Side-chain replacements in a nanobody against a START-like domain-containing protein

The target was a START-like domain-containing protein from Bacteroidota, possibly a single domain of it.

Target sequence: MDRKKFKVEFLFRASPKIVYSFLSTPDNLTRWFCDDCNLVDGQFSFDWEGNEEIAFLLESQEDSYLRLQWEDFPDEYLEYKMSRSEVTAETILEITAFCDEDEVEEEKDFWATQMESLRRAMGG

Starting nanobody, numbered sequentially along the chain: EVQLVESGGGLVQPGRSLTLSCAASGFTFSSYVMGWYRQAPGKQRELVAAITGGSTNYADSVKGRFTISRDNAKNSIYLQMNSLRPEDTALYYCAAGRIGNRFIYWGQGTQVTVSS

Predicted starting complex, target first:
């Protein structure tokens, strides 16, 4: 199965600064993304149901951009871009990730569920 | 269609060994995190062992006794369970998940019973 890069976008009332903090700090990440999290010297450790996965923070720009590289799948990454809509003043969060070619729509639906959890964690 | 099929469970005496197998299909096996979870009656499901591309993770209660392994050519994972104890009695599930996420695919489970 070929691995495919895909993008999805979501809108938030929270500012890019608030969204960025919920994507980048361990205390905030555990409120929506994972069960436990640590960040040491640019290395995230994420725990889901007792299983730990390591990601390296490759690039970041405060309040606008993050890219994480998975330790065990170094050709793949998780990327977040944040900007403000000129029309609505909402934050646009673009997510870039990878999945099997035949799972793209399922993966987009999964991200929609995750983004609802993020929205709730930020206070609505 | 994703399928995870466990086998190798059974009734064994304390101190004996078992090997569990899980055959997977319907996804790019080498790109998924694979794991074994177990659930005893009245308890929550818990991680036993997980394996990614190059890393393994074990519950503290099984470290040194259990070994997870992966054969990408056969789309299979294995759990070698040595020095079994009565508290290892549970329904053991094979699980698969995407990198950076919780496990989303689950097998039907295979029963392991450790009793005199």
């Amino acid at each position: 199965m070929d691995r495919k890069k895909f993008k999805v976008e979501f809108l938030f009332r929270a500012s890019p600064k608030i969204v960025y903090s919920f994507l980048s700090t361990p205390d905030n990440l555990t409120r929506w993304f994972c069960d436990d999290c640590n960040l040491v010297d640019g290395q995230f450790s994420f725990d889901w149901e007792g299983n730990e996965e390591i990601a390296f923070l490759l690039e970041s720009q405060e309040d606008s951009y993050l890219r994480l590289q998975w330790e065990d799948f170094p050709d793949e990454y998780l990327e977040y871009k944040m900007s403000r809509s000129e029309v609505t003043a909402e934050t646009i969060l673009e997510i870039t990730a990878f999945c099997d070619e035949d799972e793209v729509e399922e993966e987009k639906d999964f991200w929609a569920t995750q983004m609802e959890s993020l929205r709730r964690a930020m206070g609505g | 269609e994703v399928q995870l099929v466990e086998s190798g469970g059974g009734l064994v005496q304390p101190g004996r060994s078992l090997t569990l197998s899980c055959a997977a299909s319907g996804f790019t096996f080498s790109s998924y995190v694979m794991g074994w979870y177990r659930q005893a009656p009245g308890k929550q499901r818990e991680l036993v062992a997980a394996i990614t591309g190059g890393s393994t993770n074990y519950a503290d209660s099984v470290k040194g006794r259990f070994t997870i392994s992966r054969d990408n050519a056969k789309n299979s994972i294995y759990l070698q369970m040595n020095s079994l104890r009565p508290e290892d009695t549970a329904l053991y599930y094979c699980a698969a998940g995407r990198i950076g996420n919780r496990f989303i695919y689950w097998g039907q489970g295979t029963q392991v019973t450790v009793s005199s």

All structures and outcomes below were predicted by computation, and none was measured in an experiment.

1. The first replacement was S31->Y in the nanobody's CDR1, where serine only grazed target R3 and F73. The modelled interaction got stronger, and this variant became the incumbent, the design on which further trials were built. Y31 rested against target R3, F73 and E76, so its ring probably filled space that serine was too short to reach.

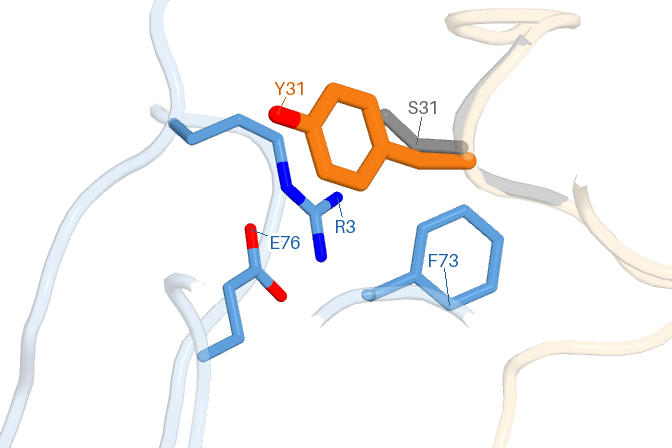
S31->Y beside target R3, F73 and E76, with the old side chain gray, the new one orange and the target's residues blue. In every panel, a dashed line is a polar contact in that particular model; the discussion ignores those that don't recur across predictions.

2. In CDR2, N57->K replaced an asparagine that hydrogen-bonded to target N51 and the backbone of E52. The variant was a poorer predicted binder and was dropped. Lysine lay against target E52 without making either bond, and binder A50 lost contact with target N51. The added charge apparently did not repay those losses.

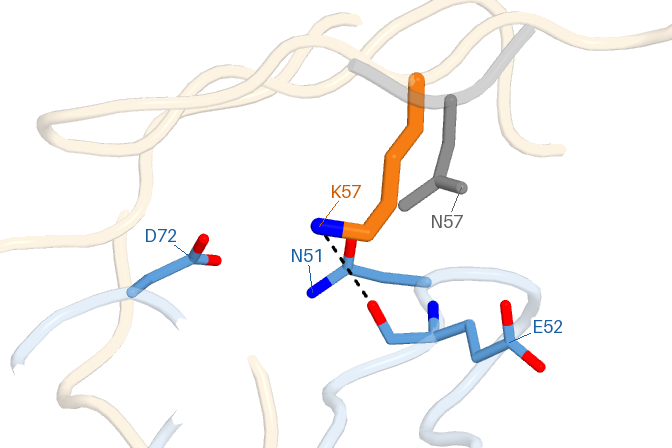
N57->K with target N51, E52 and D72.

3. G54->R put a long, positive side chain on a CDR2 position that had only marginal contact with target D72. By the score it was inferior, so the incumbent stayed. Arginine made no more contact than glycine had and formed no salt bridge, suggesting that a nearby opposite charge was not enough.

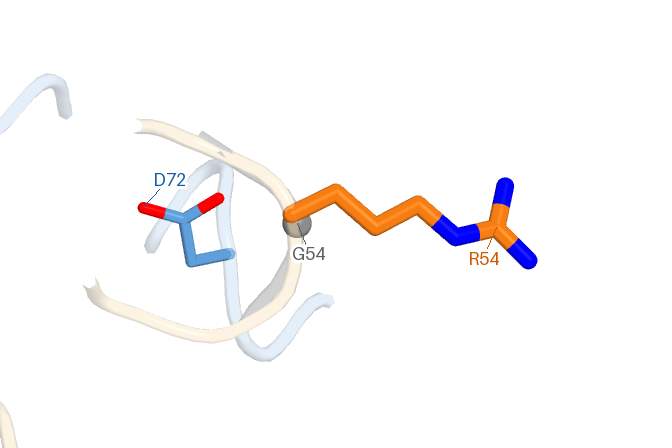
G54->R next to target D72.

4. S30->L, Y31->W and G54->L were tried together. S30 had brushed target F73, Y31 had lain against target R3, F73 and E76, and G54 had skimmed target D72. The set was predicted to be very damaging and was discarded. The nanobody could not be placed reliably on the target, so there were no trustworthy contacts to explain the result.

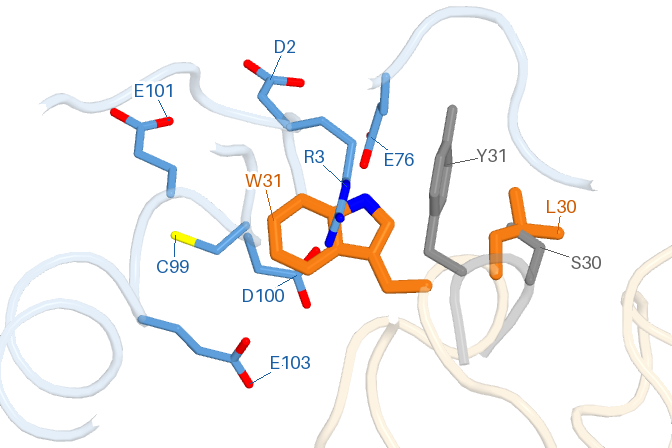
Y31->W and S30->L, overlaid on the earlier pose near target R3, E76, D100 and E103.

5. G97->R added a side chain at a CDR3 position with no consistent target contact. The result was a better predicted binder and became the incumbent. R97 lay against target W48 and formed a salt bridge with E53. Elsewhere, binder T28 gained contacts with target M1 and R3, and binder N101 bonded to target E107. These gains seemingly outweighed several losses, including the salt bridge from binder R45 to target E49. Unlike the arginine at position 54, this one had found partners for both its stem and its charged tip.

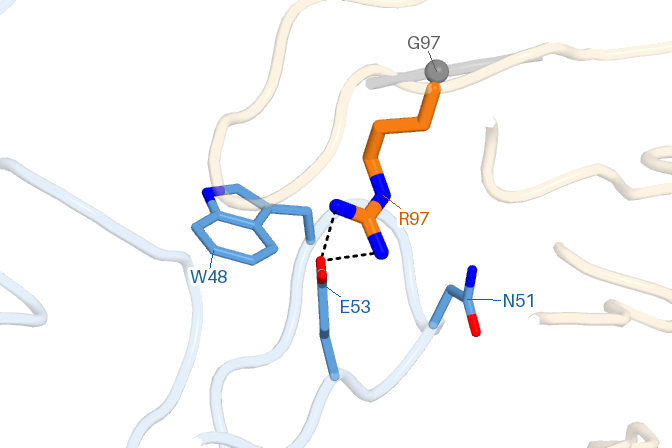
G97->R with target W48, N51 and E53.

6. This trial combined T52->H, N57->Q and N101->L. On the target, T52 had touched D72, N57 now only grazed G50 and N51, and N101 had bonded to E107 while leaning on F110. The modelled interaction got much weaker, and the incumbent was retained. H52 and Q57 both made new hydrogen bonds, while L101 met target F110 and Q114 but could not bond to E107. Losing that polar link may have mattered, although no replacement was tested alone.

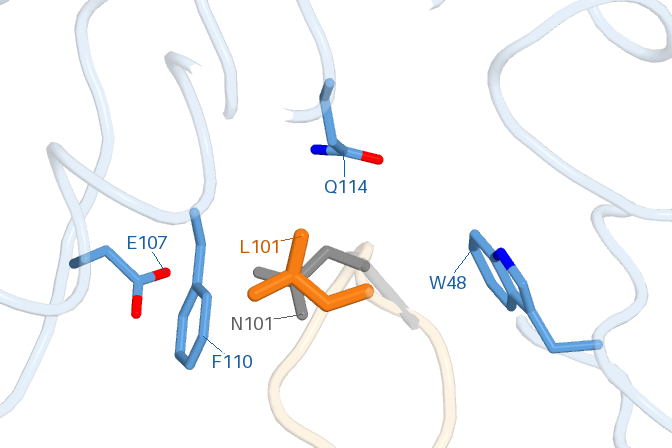
N101->L among target W48, E107, F110 and Q114.

7. G26->P and F27->M in CDR1 accompanied S55->M in CDR2. G26 had lightly touched target M1, F27 had skimmed target M1, D100 and E103, and S55 had hydrogen-bonded to target D72. Far inferior by the score, the variant was set aside. P26 settled against target M1 and M27 remained peripheral, but M55 found no lasting partner and binder T52 also lost target D72. A loosened hold on that aspartate was one plausible cause.

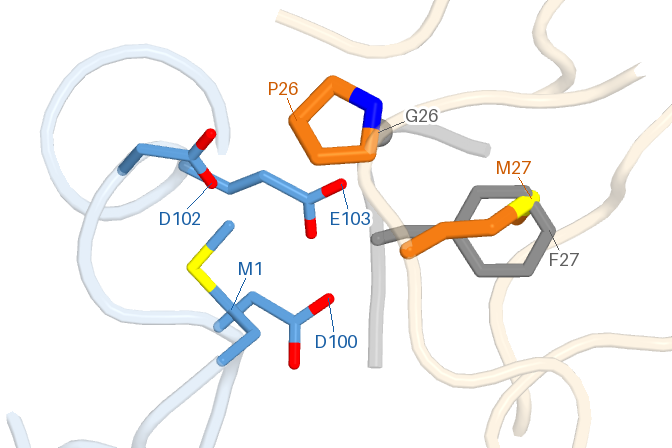
G26->P and F27->M near target M1, D100, D102 and E103.

8. I99->F enlarged a CDR3 residue that nestled against target W70 and F73. The replacement was predicted to be severely damaging, and isoleucine was kept. Phenylalanine reached target F33, W48, W70, F110 and W111, but with the nanobody in a different pose. The ring probably could not fit where isoleucine had, and its many aromatic neighbors did not make up for the rearrangement.

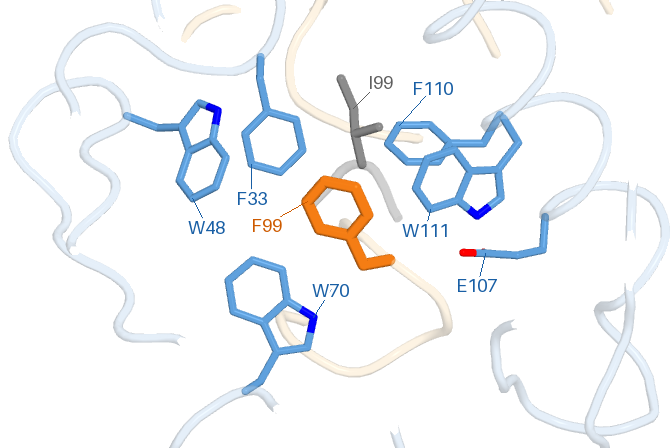
An overlay of I99->F with target F33, W48, W70, F110 and W111.

9. G53->P stiffened CDR2 at a glycine in faint contact with target D72 and F73. The modelled interaction weakened, leaving the incumbent in place. Proline pressed against target F73, but binder T28 lost target M1 and R3, and binder F103 lost target E106. The restricted backbone may have shifted how the other loops sat.

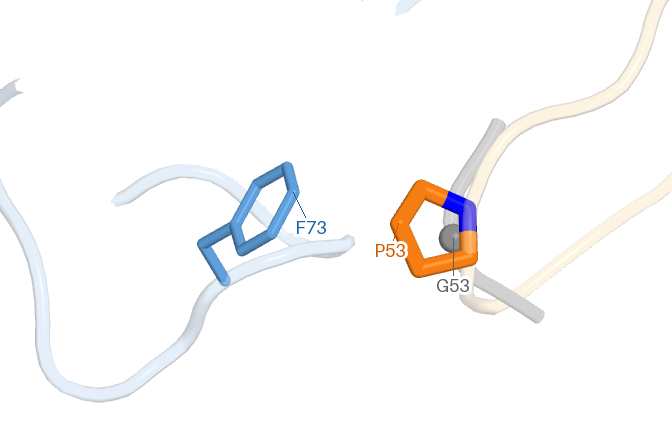
An overlay of G53->P beside target F73.

10. Y32->R, G54->K and N101->H altered all three loops. On the target, Y32 had hydrogen-bonded to E103, G54 had grazed D72, and N101 had engaged E107 and F110. The combination was predicted to be advantageous, and all three replacements entered the incumbent. R32 formed salt bridges with target D100 and E103, despite the like charge of target R3 nearby. K54 bonded to target D72 through its own backbone, and H101 kept the bond to target E107 while lying against E107 and F110. The salt bridges offered a likely explanation, but the individual contributions could not be separated.

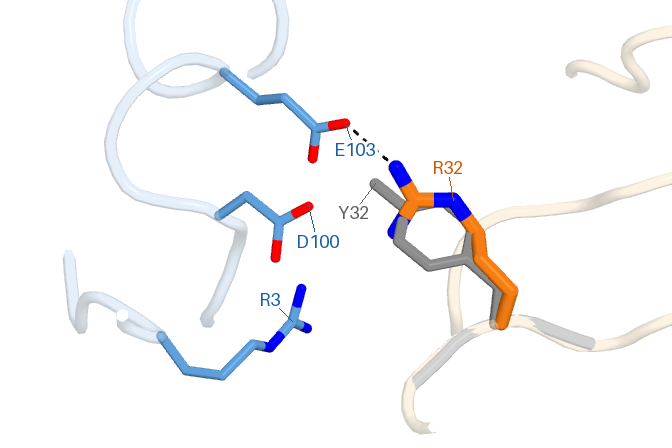
Y32->R with target R3, D100 and E103.

11. R98->Y, H101->W and R102->W brought large aromatic groups into CDR3. R98 had formed salt bridges with target E103, E106 and E107, H101 had contacted target E107 and F110, and R102 had paired with target D35 while touching W48. This much poorer predicted binder was rejected. The nanobody sat differently, with Y98 and W102 on target F110 and W101 among target residues including W32, F33 and W111. The new hydrophobic contacts apparently could not substitute for the lost charge pairs.

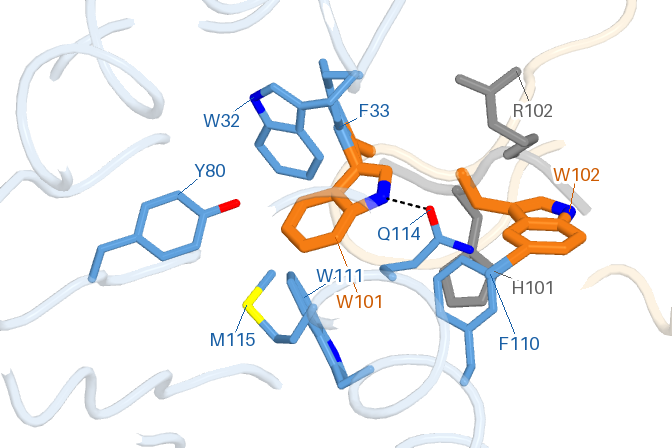
H101->W and R102->W with target W32, F33, Y80, F110 and W111.

12. I104->T placed a smaller, more polar residue where CDR3 rested on target E49. It proved inferior by the score and was not carried forward. Threonine made no persistent contact, and although binder W106 now touched target E49, binder Y31 and V33 lost target D75 and F73, respectively. Isoleucine's bulk may have helped seat the wider interface.

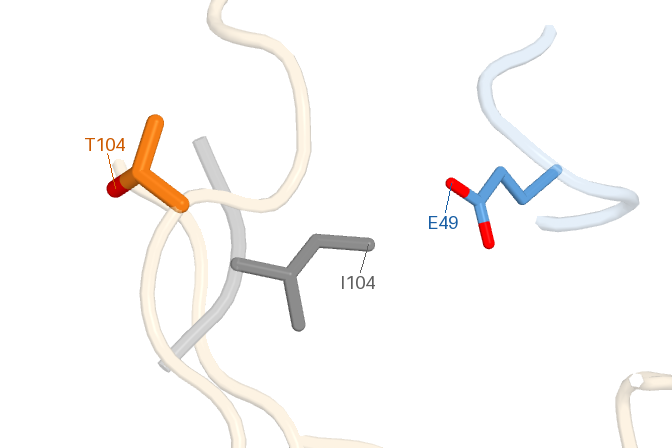
I104->T beside target E49.

13. R97->L, R98->G and R102->T removed three CDR3 arginines. Their salt-bridge partners on the target had been E53 for R97, the helical residues E103, E106 and E107 for R98, and D35 for R102. The modelled interaction became far weaker, and the incumbent stood. In an altered pose, L97 touched target F110, G98 had no stable partner, and T102 met target R3 and F73. Together, the arginines probably helped orient the loop on this acidic surface.

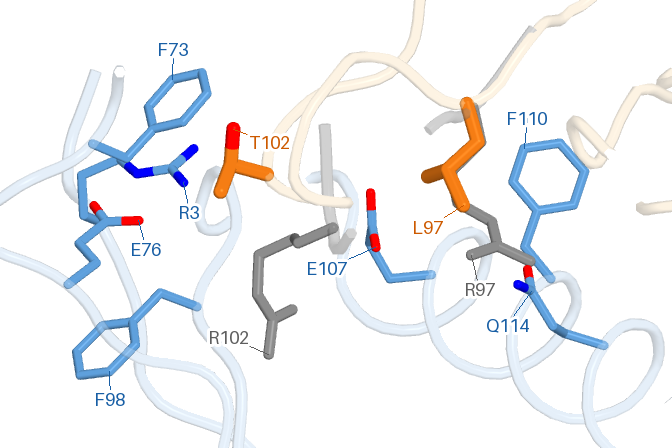
An overlay of R102->T and R97->L with target R3, F73, E107 and F110.

14. G53->P, S55->G and H101->P replaced two residues that now both hydrogen-bonded to target D72 and one that bonded to target E107. Predicted to be highly damaging, they were not adopted. P53 lay on target F73 and P101 on target F110 and W111, while G55 disengaged. None kept its predecessor's hydrogen bonds, a likely cost alongside the changed loop flexibility, as proline has no backbone NH to donate and glycine lacks serine's hydroxyl.

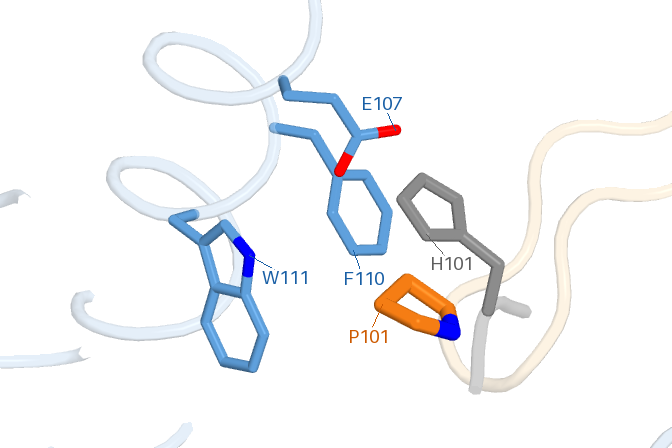
H101->P with target E107, F110 and W111.

15. Y31->S and R32->Y restored the starting CDR1, alongside H101->D. On the target, Y31 had contacted R3, F73, D75 and E76, R32 had paired with D100 and E103, and H101 had engaged E107 and F110. The variant was a far poorer predicted binder than the incumbent, which remained. S31 bonded to target E103, but Y32 held no regular contact and D101 merely brushed target W48, F110 and Q114. Lost CDR1 contacts and an acid introduced near target E107 could both have contributed.

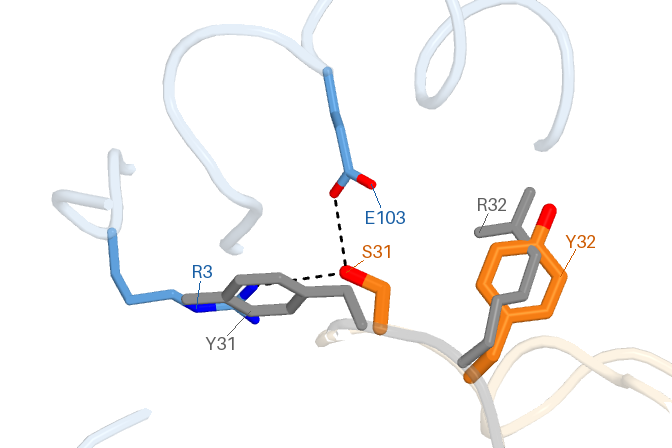
An overlay of Y31->S and R32->Y near target R3 and E103.

16. T52->N and N57->S were combined with R98->N. T52 had rested on target D72 and F73, N57 had skimmed target G50 and E52, and R98 had paired with target E103, E106 and E107. The modelled interaction got weaker, so the incumbent was unchanged. N52 hydrogen-bonded to target N51 and the backbone of E52, and N98 to target E107, while S57 stayed unengaged. Neutral hydrogen bonds may have been a poor exchange for the salt bridges, though the effect of R98->N was not isolated.

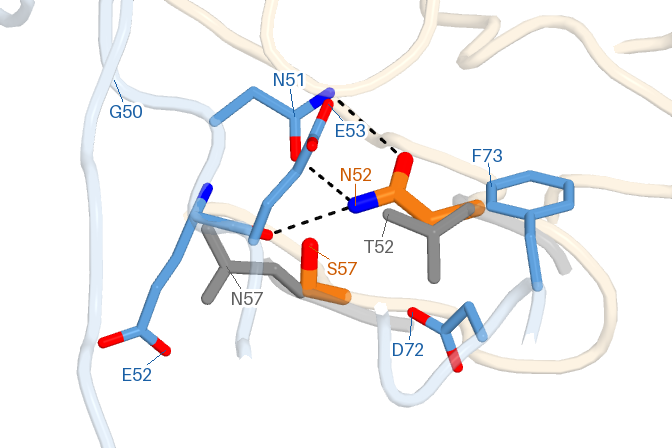
T52->N and N57->S with target G50, N51, E52, D72 and F73.

The best design overall came from trial 10 and carried S31->Y, Y32->R, G54->K, G97->R and N101->H. It was a far better predicted binder than the starting nanobody, and its interface was modelled with confidence.

Final sequence: EVQLVESGGGLVQPGRSLTLSCAASGFTFSYRVMGWYRQAPGKQRELVAAITGKSTNYADSVKGRFTISRDNAKNSIYLQMNSLRPEDTALYYCAARRIGHRFIYWGQGTQVTVSS

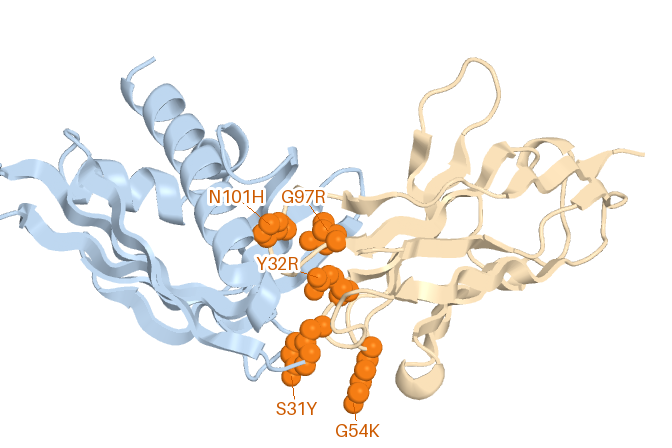
The whole final complex, with the target pale blue, the binder pale orange and the side chains that differ from the start as orange spheres.

The predictions favored a binder whose positive charges actually reached the target's acids: R32 at target D100 and E103, R97 at target E53, R98 at target E103, E106 and E107, and R102 at target D35. They also favored well-fitted packing, with Y31 over target R3 and F73, I99 against target W70 and F73, and I104 on target E49. Hydrogen bonds from binder G53, K54 and S55 to target D72, and from binder H101 to target E107, complemented these contacts. Of the retained replacements, only S31->Y and G97->R were shown to help on their own.

The predictions disfavored phenylalanine at binder position 99, proline at 53, arginine at 54, lysine at 57 and threonine at 104. They also argued against combinations that stripped arginines from CDR3 or traded the hydrogen bonds to target D72 and E107 for hydrophobic contact.